Side chain choices for an antibody against a polymer-forming cytoskeletal protein

A lysine on a beta strand gives this binding site its character. In the starting complex, it has an antibody aspartate for a partner, a tryptophan and a proline resting against it, and like-charged arginines close by. It belongs to our target, a polymer-forming cytoskeletal protein from Acetobacteraceae, and the binder is an antibody Fv. The structures here are computed models, so every effect on binding is a prediction rather than a measurement.

Target sequence: MGGPLPASAAPQRPQAPQEAERRTLVVGKGISLQGTVSDAERLVVEGTVESQMIHAHELNISGTGVFKGEVEVENAEVAGVFDGTITARGNLVIRATGRVLGVARCRRLQVEDGGQLSGRMEMLTDNNPPRMGVPAFPSAEPAEV

Starting antibody: VH: QVQLQESGPGLVKPSETLSLTCTVSGFLVKFMNWHWVRQAPGKGLEWLGVITNKGRTNYNTPFTSRLTISVDTSKNQFSLKLSSVTAADTAVYYCARTWPGRFDHWGQGTLVTVSS VL: EIVLTQSPDFQSVTPKEKVTITCRASQSVDASLHWYQQKPDQSPKLLIKHAVVLESGIPSRFSGSGSGTDFTLTINSLEAEDAATYYCQQDYSSTATFGQGTKLEIK

Predicted structure:
């Protein structure tokens, strides 16, 4: 997997181990991916993804992007459509054009004016980590490769 | 586009095993969770169980002793076996996929009649 | 087990009418409730997901509302092709549960 490394958008200091070389997958406009992704540090969705559980560090769904499935990341930014279960152990940012449908779990939530969150919301804390094990209804588990 | 199709005998004798196969096209069976749902004539939908992409099963309580759901990844199929059937098991059987949390794809359904 | 109770079981309706079908859960399911349409001799079809979100390709005369325990499917101006049985389904628990169904027939 070898997409281009994303540009840094946040005013954060770089972290050396994470900045050596980032494994990035970009699903560009007009591309449809069905399946799973493993070992990606950053996932950028401009097209359509229909996937079982994906683990990454960052998720970016652009205004043209549609993600249907489950994802567990540190940080997520949604300007398009996410439909499923998203766990952001740090930040979940829903941009003005963004829609998050289904289940969202995050430590910090930011919703710009016009952004939508519809469904179940769970705020994570230091003493209440993301729930492990069986979700309420059977969900996809990471595929064996 | 994902498509599901049930196949198997339409007539099963009492006390025997009902056996159905769902053939999946347009998506690899190994990556999702696959369900069986049935509907007795004139009745509502009854969920039977699921097999996950990891091969784990969860069966509706009344069926835990009689039901087996399995996957054949080489044929991109999953299967249902229901043992010791009676006339009460006469129904249309649907295979289905959930994603996420709701049944977004269904087979056409196949009628299985349990009769002597 | 979460029980979903629909009301009414059956309704005879006139075209162009507004039709309302309810689904009540025995305990809160938040917004984890979905609606299906099943026409005679056909498999169910997803209409509404996450209680309020219209599935792609479904006519805008269909809408859903509610959260927690009380949910409503509305058909704003009934068409003859809407004669079907409608089911709610929850995915809050580890097992799927369907309502018993609501059958709509055209007068």
């Amino acid at each position: 997997m070898g997409g281009p490394l994303p540009a840094s958008a946040a005013p954060q200091r770089p972290q050396a181990p994470q900045e050596a070389e980032r494994r990035t997958l970009v699903v560009g406009k007009g591309i449809s991916l069905q399946g799973t992704v493993s070992d990606a540090e950053r996932l950028v969705v401009e097209g359509t993804v229909e996937s079982q559980m994906i683990h990454a560090h960052e998720l970016n769904i652009s205004g043209t992007g549609v993600f249907k499935g489950e994802v567990e990341v540190e940080n997520a930014e949604v300007a398009g459509v996410f439909d499923g279960t998203i766990t952001a152990r740090g930040n979940l940012v829903i941009r003005a054009t963004g829609r998050v449908l289904g289940v969202a779990r995050c430590r910090r939530l930011q919703v710009e004016d016009g952004g939508q969150l519809s469904g179940r919301m769970e705020m994570l804390t230091d003493n209440n980590p993301p729930r492990m094990g069986v979700p309420a209804f059977p969900s996809a588990e990471p595929a064996e490769v | 586009q994902v498509q599901l199709q049930e196949s198997g005998p339409g007539l099963v004798k009492p006390s025997e095993t009902l056996s159905l196969t769902c053939t999946v096209s347009g998506f690899l069976v190994k990556f999702m969770n696959w369900h069986w749902v049935r509907q007795a004539p004139g009745k509502g939908l009854e969920w039977l169980g699921v097999i996950t992409n990891k091969g784990r099963t969860n069966y509706n309580t009344p069926f835990t002793s009689r039901l087996t759901i399995s996957v054949d990844t080489s044929k991109n199929q999953f299967s249902l076996k229901l043992s010791s059937v009676t006339a009460a098991d006469t129904a249309v059987y649907y295979c289905a996929r959930t994603w996420p949390g709701r049944f977004d794809h269904w087979g056409q359904g196949t009628l299985v009649t349990v009769s002597s | 087990e979460i029980v979903l109770t629909q009301s009414p079981d059956f309704q005879s309706v006139t075209p162009k009418e507004k039709v309302t079908i309810t689904c009540r859960a025995s305990q809160s399911v938040d917004a984890s409730l979905h609606w299906y349409q099943q026409k005679p001799d056909q498999s169910p079809k997803l209409l509404i997901k996450h209680a309020v979100v219209l599935e792609s390709g479904i006519p805008s005369r269909f809408s859903g509302s509610g959260s927690g325990t009380d949910f409503t499917l509305t058909i704003n101006s009934l068409e003859a092709e809407d004669a079907a049985t409608y089911y709610c389904q929850q995915d809050y628990s580890s097992t799927a549960t369907f309502g018993q169904g609501t059958k709509l027939e055209i007068k």

Antibody residues are marked HC for the heavy chain or LC for the light chain. Numbering runs sequentially along each chain and follows no antibody scheme. Each candidate is compared with the parent sequence, meaning the best design up to that point.

The first candidate changes HC Pro100 to Val in CDR-H3, and it is predicted to bind worse. The proline rests against target Lys68 and Gly84. The valine version yields no reliable binding geometry, so its contacts are unknown. Proline restricts the backbone and may help hold this loop in shape, and it stays in the parent sequence.

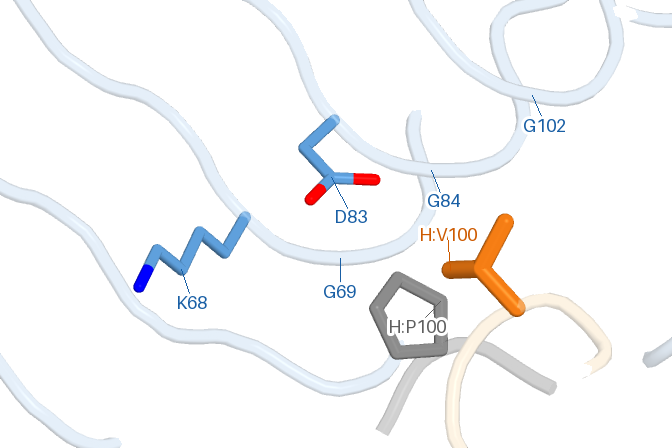
HC Pro100 to Val near target Lys68 and Gly84, with the old side chain in gray, the new one in orange and target residues in blue. These views use one predicted model apiece and draw its polar contacts as dashes; the text follows the consensus of the predictions, so the two can differ.

Next door, HC Trp99 to Leu is predicted to boost binding greatly. The tryptophan hydrogen bonds to the backbone of target Ser51 and Lys68 and spreads across a patch that includes Gln52, Gly69 and Glu70. Leucine keeps only the packing against Lys68. Meanwhile, HC Pro100 trades target Lys68 for Gly69, and HC Arg97 no longer sits close to the lysine's positive charge. A smaller hydrophobic group may let the loop settle more comfortably, even with fewer contacts. The leucine is carried forward.

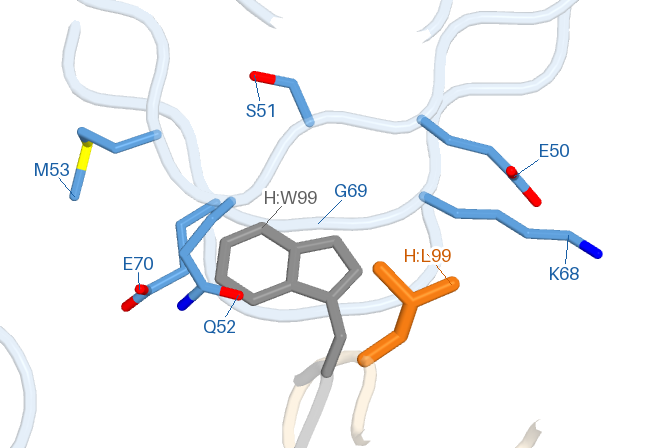
HC Trp99 to Leu among target Ser51, Gln52, Lys68, Gly69 and Glu70.

In CDR-H1, HC Phe31 to Ser leaves predicted binding about the same. In the parent sequence the ring lies on target Gly35 and Thr36, whereas serine only grazes Gly35 and Gln52. HC Leu99 also picks up target Glu50 and Gly69. The ring seems dispensable, but the serine is not adopted.

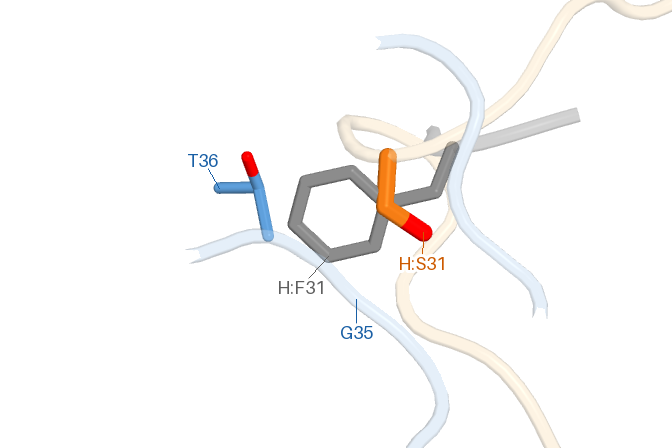
HC Phe31 to Ser beside target Gly35 and Thr36.

With HC Phe31 to Asn and HC Met32 to Trp together, predicted binding is stronger. Asparagine holds on to target Gly35 and releases Thr36. Tryptophan covers target Glu50, Ser51 and Gln52, as methionine does, and also reaches Gln34, while HC Leu99 adds target Glu50, Gln52 and Gly69. A broad ring plausibly suits this strand surface, though neither substitution is tested alone. Both enter the parent sequence.

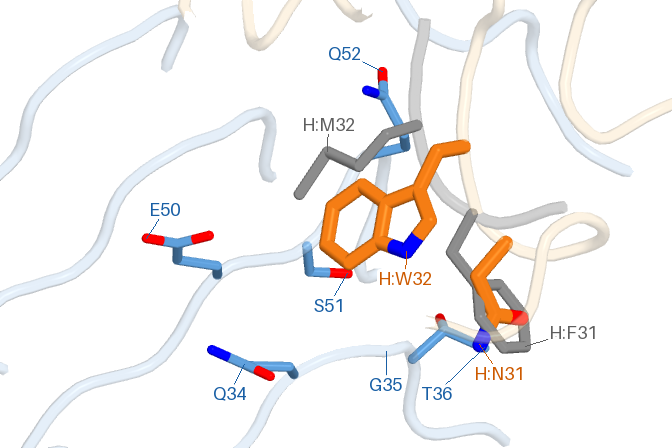
HC Phe31 to Asn and HC Met32 to Trp with target Gln34, Gly35, Thr36, Glu50, Ser51 and Gln52.

Back in CDR-H3, HC Thr98 to Gly is predicted to destabilize the complex severely. Threonine touches target Phe137 and uses its backbone to hydrogen bond with Gln52. Glycine scarcely reaches Gln52, and HC Leu99 loses the contacts it has just acquired. New contacts from CDR-H2 do not compensate. Glycine probably leaves the loop too flexible to position the leucine, and the threonine stays.

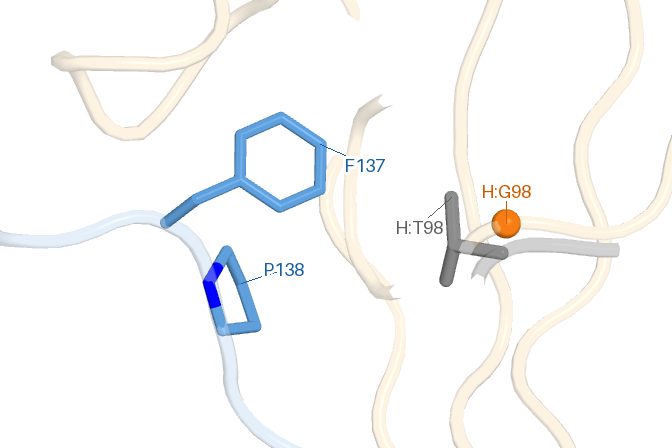
HC Thr98 to Gly near target Phe137 and Pro138.

For HC Leu99 to Lys, the predicted effect is strongly negative. Leucine nestles among target Glu50, Gln52, Lys68 and Gly69, but the lysine variant cannot be placed on the target with confidence. A positive charge beside target Lys68 may be costly despite the nearby glutamate. Leucine, less bulky than tryptophan and uncharged, is retained.

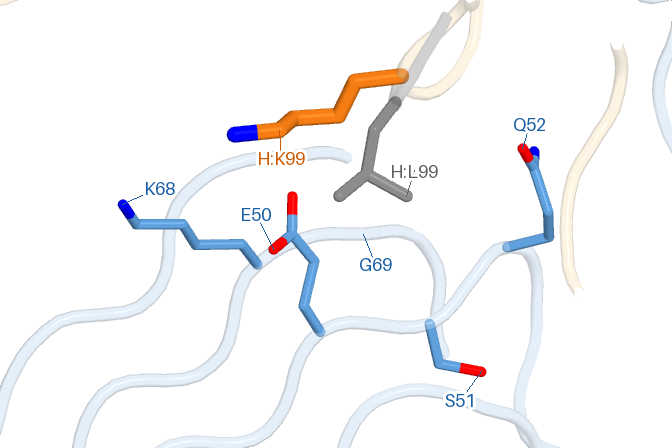
HC Leu99 to Lys with target Glu50, Gln52, Lys68 and Gly69.

Over in CDR-L3, LC Ala96 to Leu is predicted to stabilize the complex. Alanine contacts target Phe137, yet leucine has no consistent target partner, and HC Trp47, HC Phe103 and LC Asp91 lose that phenylalanine too. Elsewhere, HC Trp32 gains target Gly35 and HC Pro100 gains target Glu70. These contacts do not readily explain the result, which may reflect altered packing between the antibody chains. The leucine joins the parent sequence.

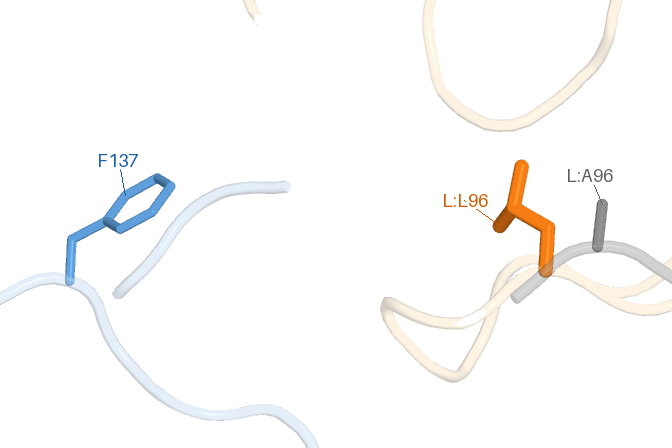
LC Ala96 to Leu and target Phe137.

In the same loop, LC Ser94 to Lys has a roughly neutral predicted effect. Serine brushes target Pro135, while lysine reaches Ala143, and HC Asn33 and LC Leu96 pick up target Val145. All of these target residues lie in the C-terminal tail, which may be too mobile to reward extra contact. The parent sequence is unchanged.

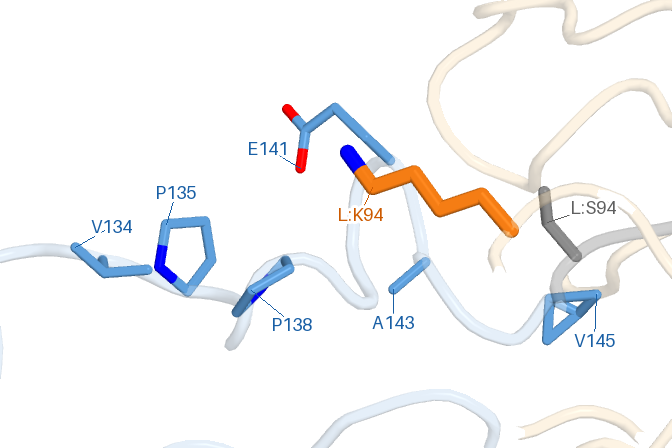
LC Ser94 to Lys near target Pro135, Ala143 and Val145.

Changing LC His50 to Leu in CDR-L2 is predicted to diminish binding. Both side chains lie against target Leu101 and Gly102, but only histidine hydrogen bonds to Asp83. The antibody also shifts, and LC Lys49 loses its packing against that aspartate. The position appears to need a polar partner for the acid, and histidine is kept.

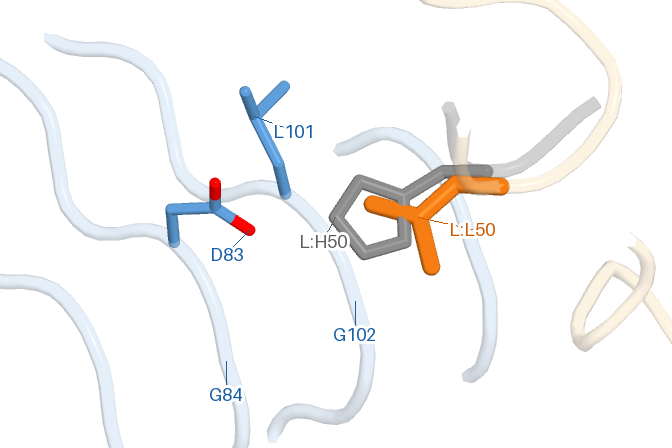
LC His50 to Leu beside target Asp83, Leu101 and Gly102.

A candidate with LC Ser32 to Gly, in CDR-L1, is predicted to bind about as well as the parent sequence. Neither residue makes lasting contact with the target, although the antibody sits differently. The hydroxyl seems to contribute little, and the substitution is set aside.

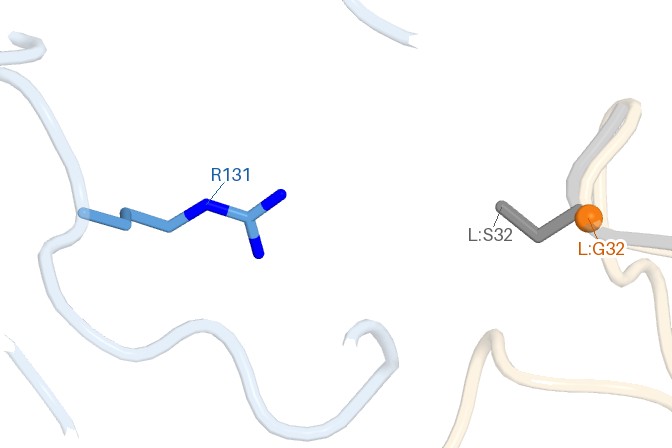
LC Ser32 to Gly with target Arg131.

Pairing HC Asp104 to Trp in CDR-H3 with LC Val53 to Ser in CDR-L2 makes predicted binding much weaker. The aspartate's salt bridge to target Lys68 disappears, and tryptophan finds no regular contact in its place. Serine gives up valine's hydrophobic contact with target Leu101 and only skims Arg99. The antibody moves, and HC Pro100 loses target Glu70. Either substitution could be responsible, and neither is kept.

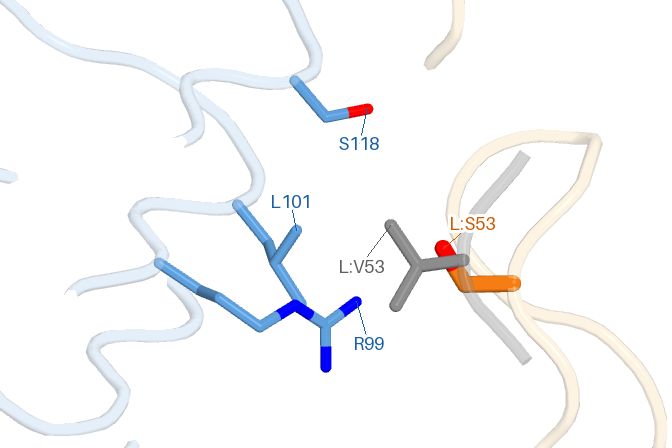
LC Val53 to Ser near target Arg99 and Leu101.

LC Ser32 to Glu is predicted to destabilize the complex. Where serine has no steady partner, glutamate makes glancing contact with target Val103 and Arg120, without forming a salt bridge. The antibody shifts, separating HC Trp32 from target Gly35 and HC Pro100 from target Glu70. The longer side chain may be hard to accommodate, and serine remains.

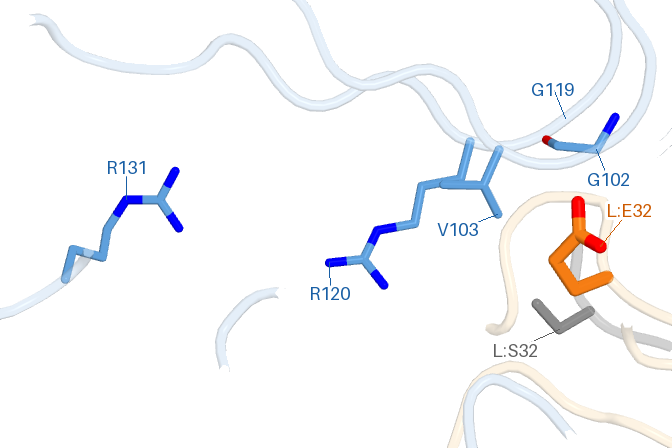
LC Ser32 to Glu with target Val103, Arg120 and Arg131.

At the same position, LC Ser32 to Asn has a negative predicted effect. Unlike serine, asparagine just reaches target Val103, and LC Leu96 gains target Val145. The contacts offer no clear cause, but since glycine is tolerated and both larger residues fare worse, size is a likelier problem than charge. Serine stays again.

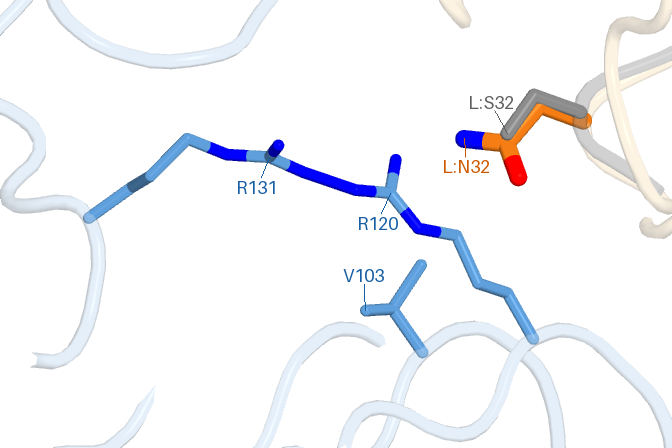
LC Ser32 to Asn near target Val103, Arg120 and Arg131.

Combining HC Asn31 to Gln with LC Ser94 to Tyr leaves predicted binding essentially unchanged. Glutamine meets target Gly35 just as asparagine does, and tyrosine replaces serine's faint touch on target Pro135 with packing against Pro138. Added contact with the tail again brings no evident benefit, and the pair is not carried forward.

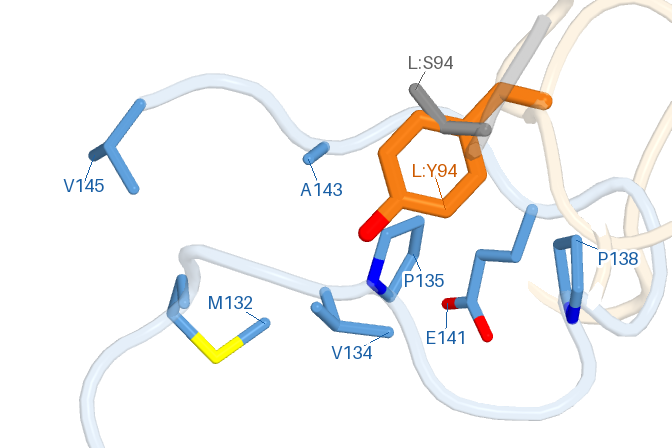
LC Ser94 to Tyr alongside target Pro135 and Pro138.

The best design overall carries HC Phe31 to Asn, HC Met32 to Trp, HC Trp99 to Leu and LC Ala96 to Leu. It is predicted to bind far better than the starting antibody, and its interface is modeled with confidence.

Final antibody: VH: QVQLQESGPGLVKPSETLSLTCTVSGFLVKNWNWHWVRQAPGKGLEWLGVITNKGRTNYNTPFTSRLTISVDTSKNQFSLKLSSVTAADTAVYYCARTLPGRFDHWGQGTLVTVSS VL: EIVLTQSPDFQSVTPKEKVTITCRASQSVDASLHWYQQKPDQSPKLLIKHAVVLESGIPSRFSGSGSGTDFTLTINSLEAEDAATYYCQQDYSSTLTFGQGTKLEIK

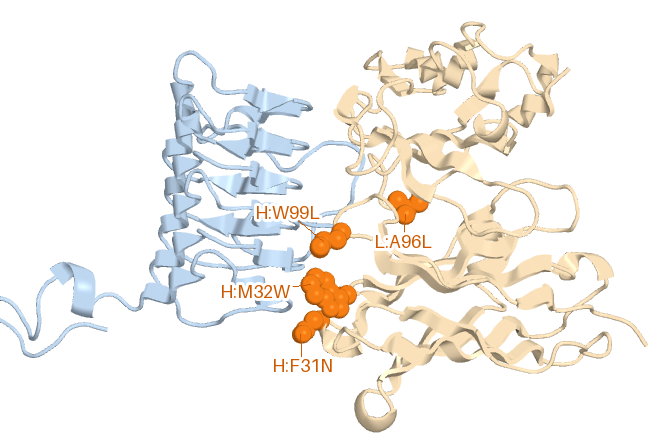
The whole final complex, with the target in pale blue, the antibody in pale orange and the side chains that differ from the start as orange spheres.

Against this target, the predictions favor a well-shaped CDR-H3 around target Lys68. That means a medium-sized hydrophobic residue, HC Leu99, supported by HC Thr98 and HC Pro100. Beside it, HC Trp32 covers target Gln34 and the stretch from Glu50 to Gln52, though its benefit is seen only together with a substitution at the tolerant HC position 31. Salt bridges surround this core in the final model: HC Asp104 with target Lys68, HC Arg97 with target Glu50, HC Arg102 and LC Lys49 with target Asp83, and LC Asp30 with target Arg120. None is tested in isolation.

On the light chain, the predictions favor a hydrogen-bonding histidine at position 50, a small residue at 32 and leucine over alanine at 96, while extra contact with the target's tail earns little. They argue against tryptophan or lysine at HC position 99, against loosening the loop on either side of it, and against giving up the HC Asp104 salt bridge and the hydrophobic contact of LC Val53 together.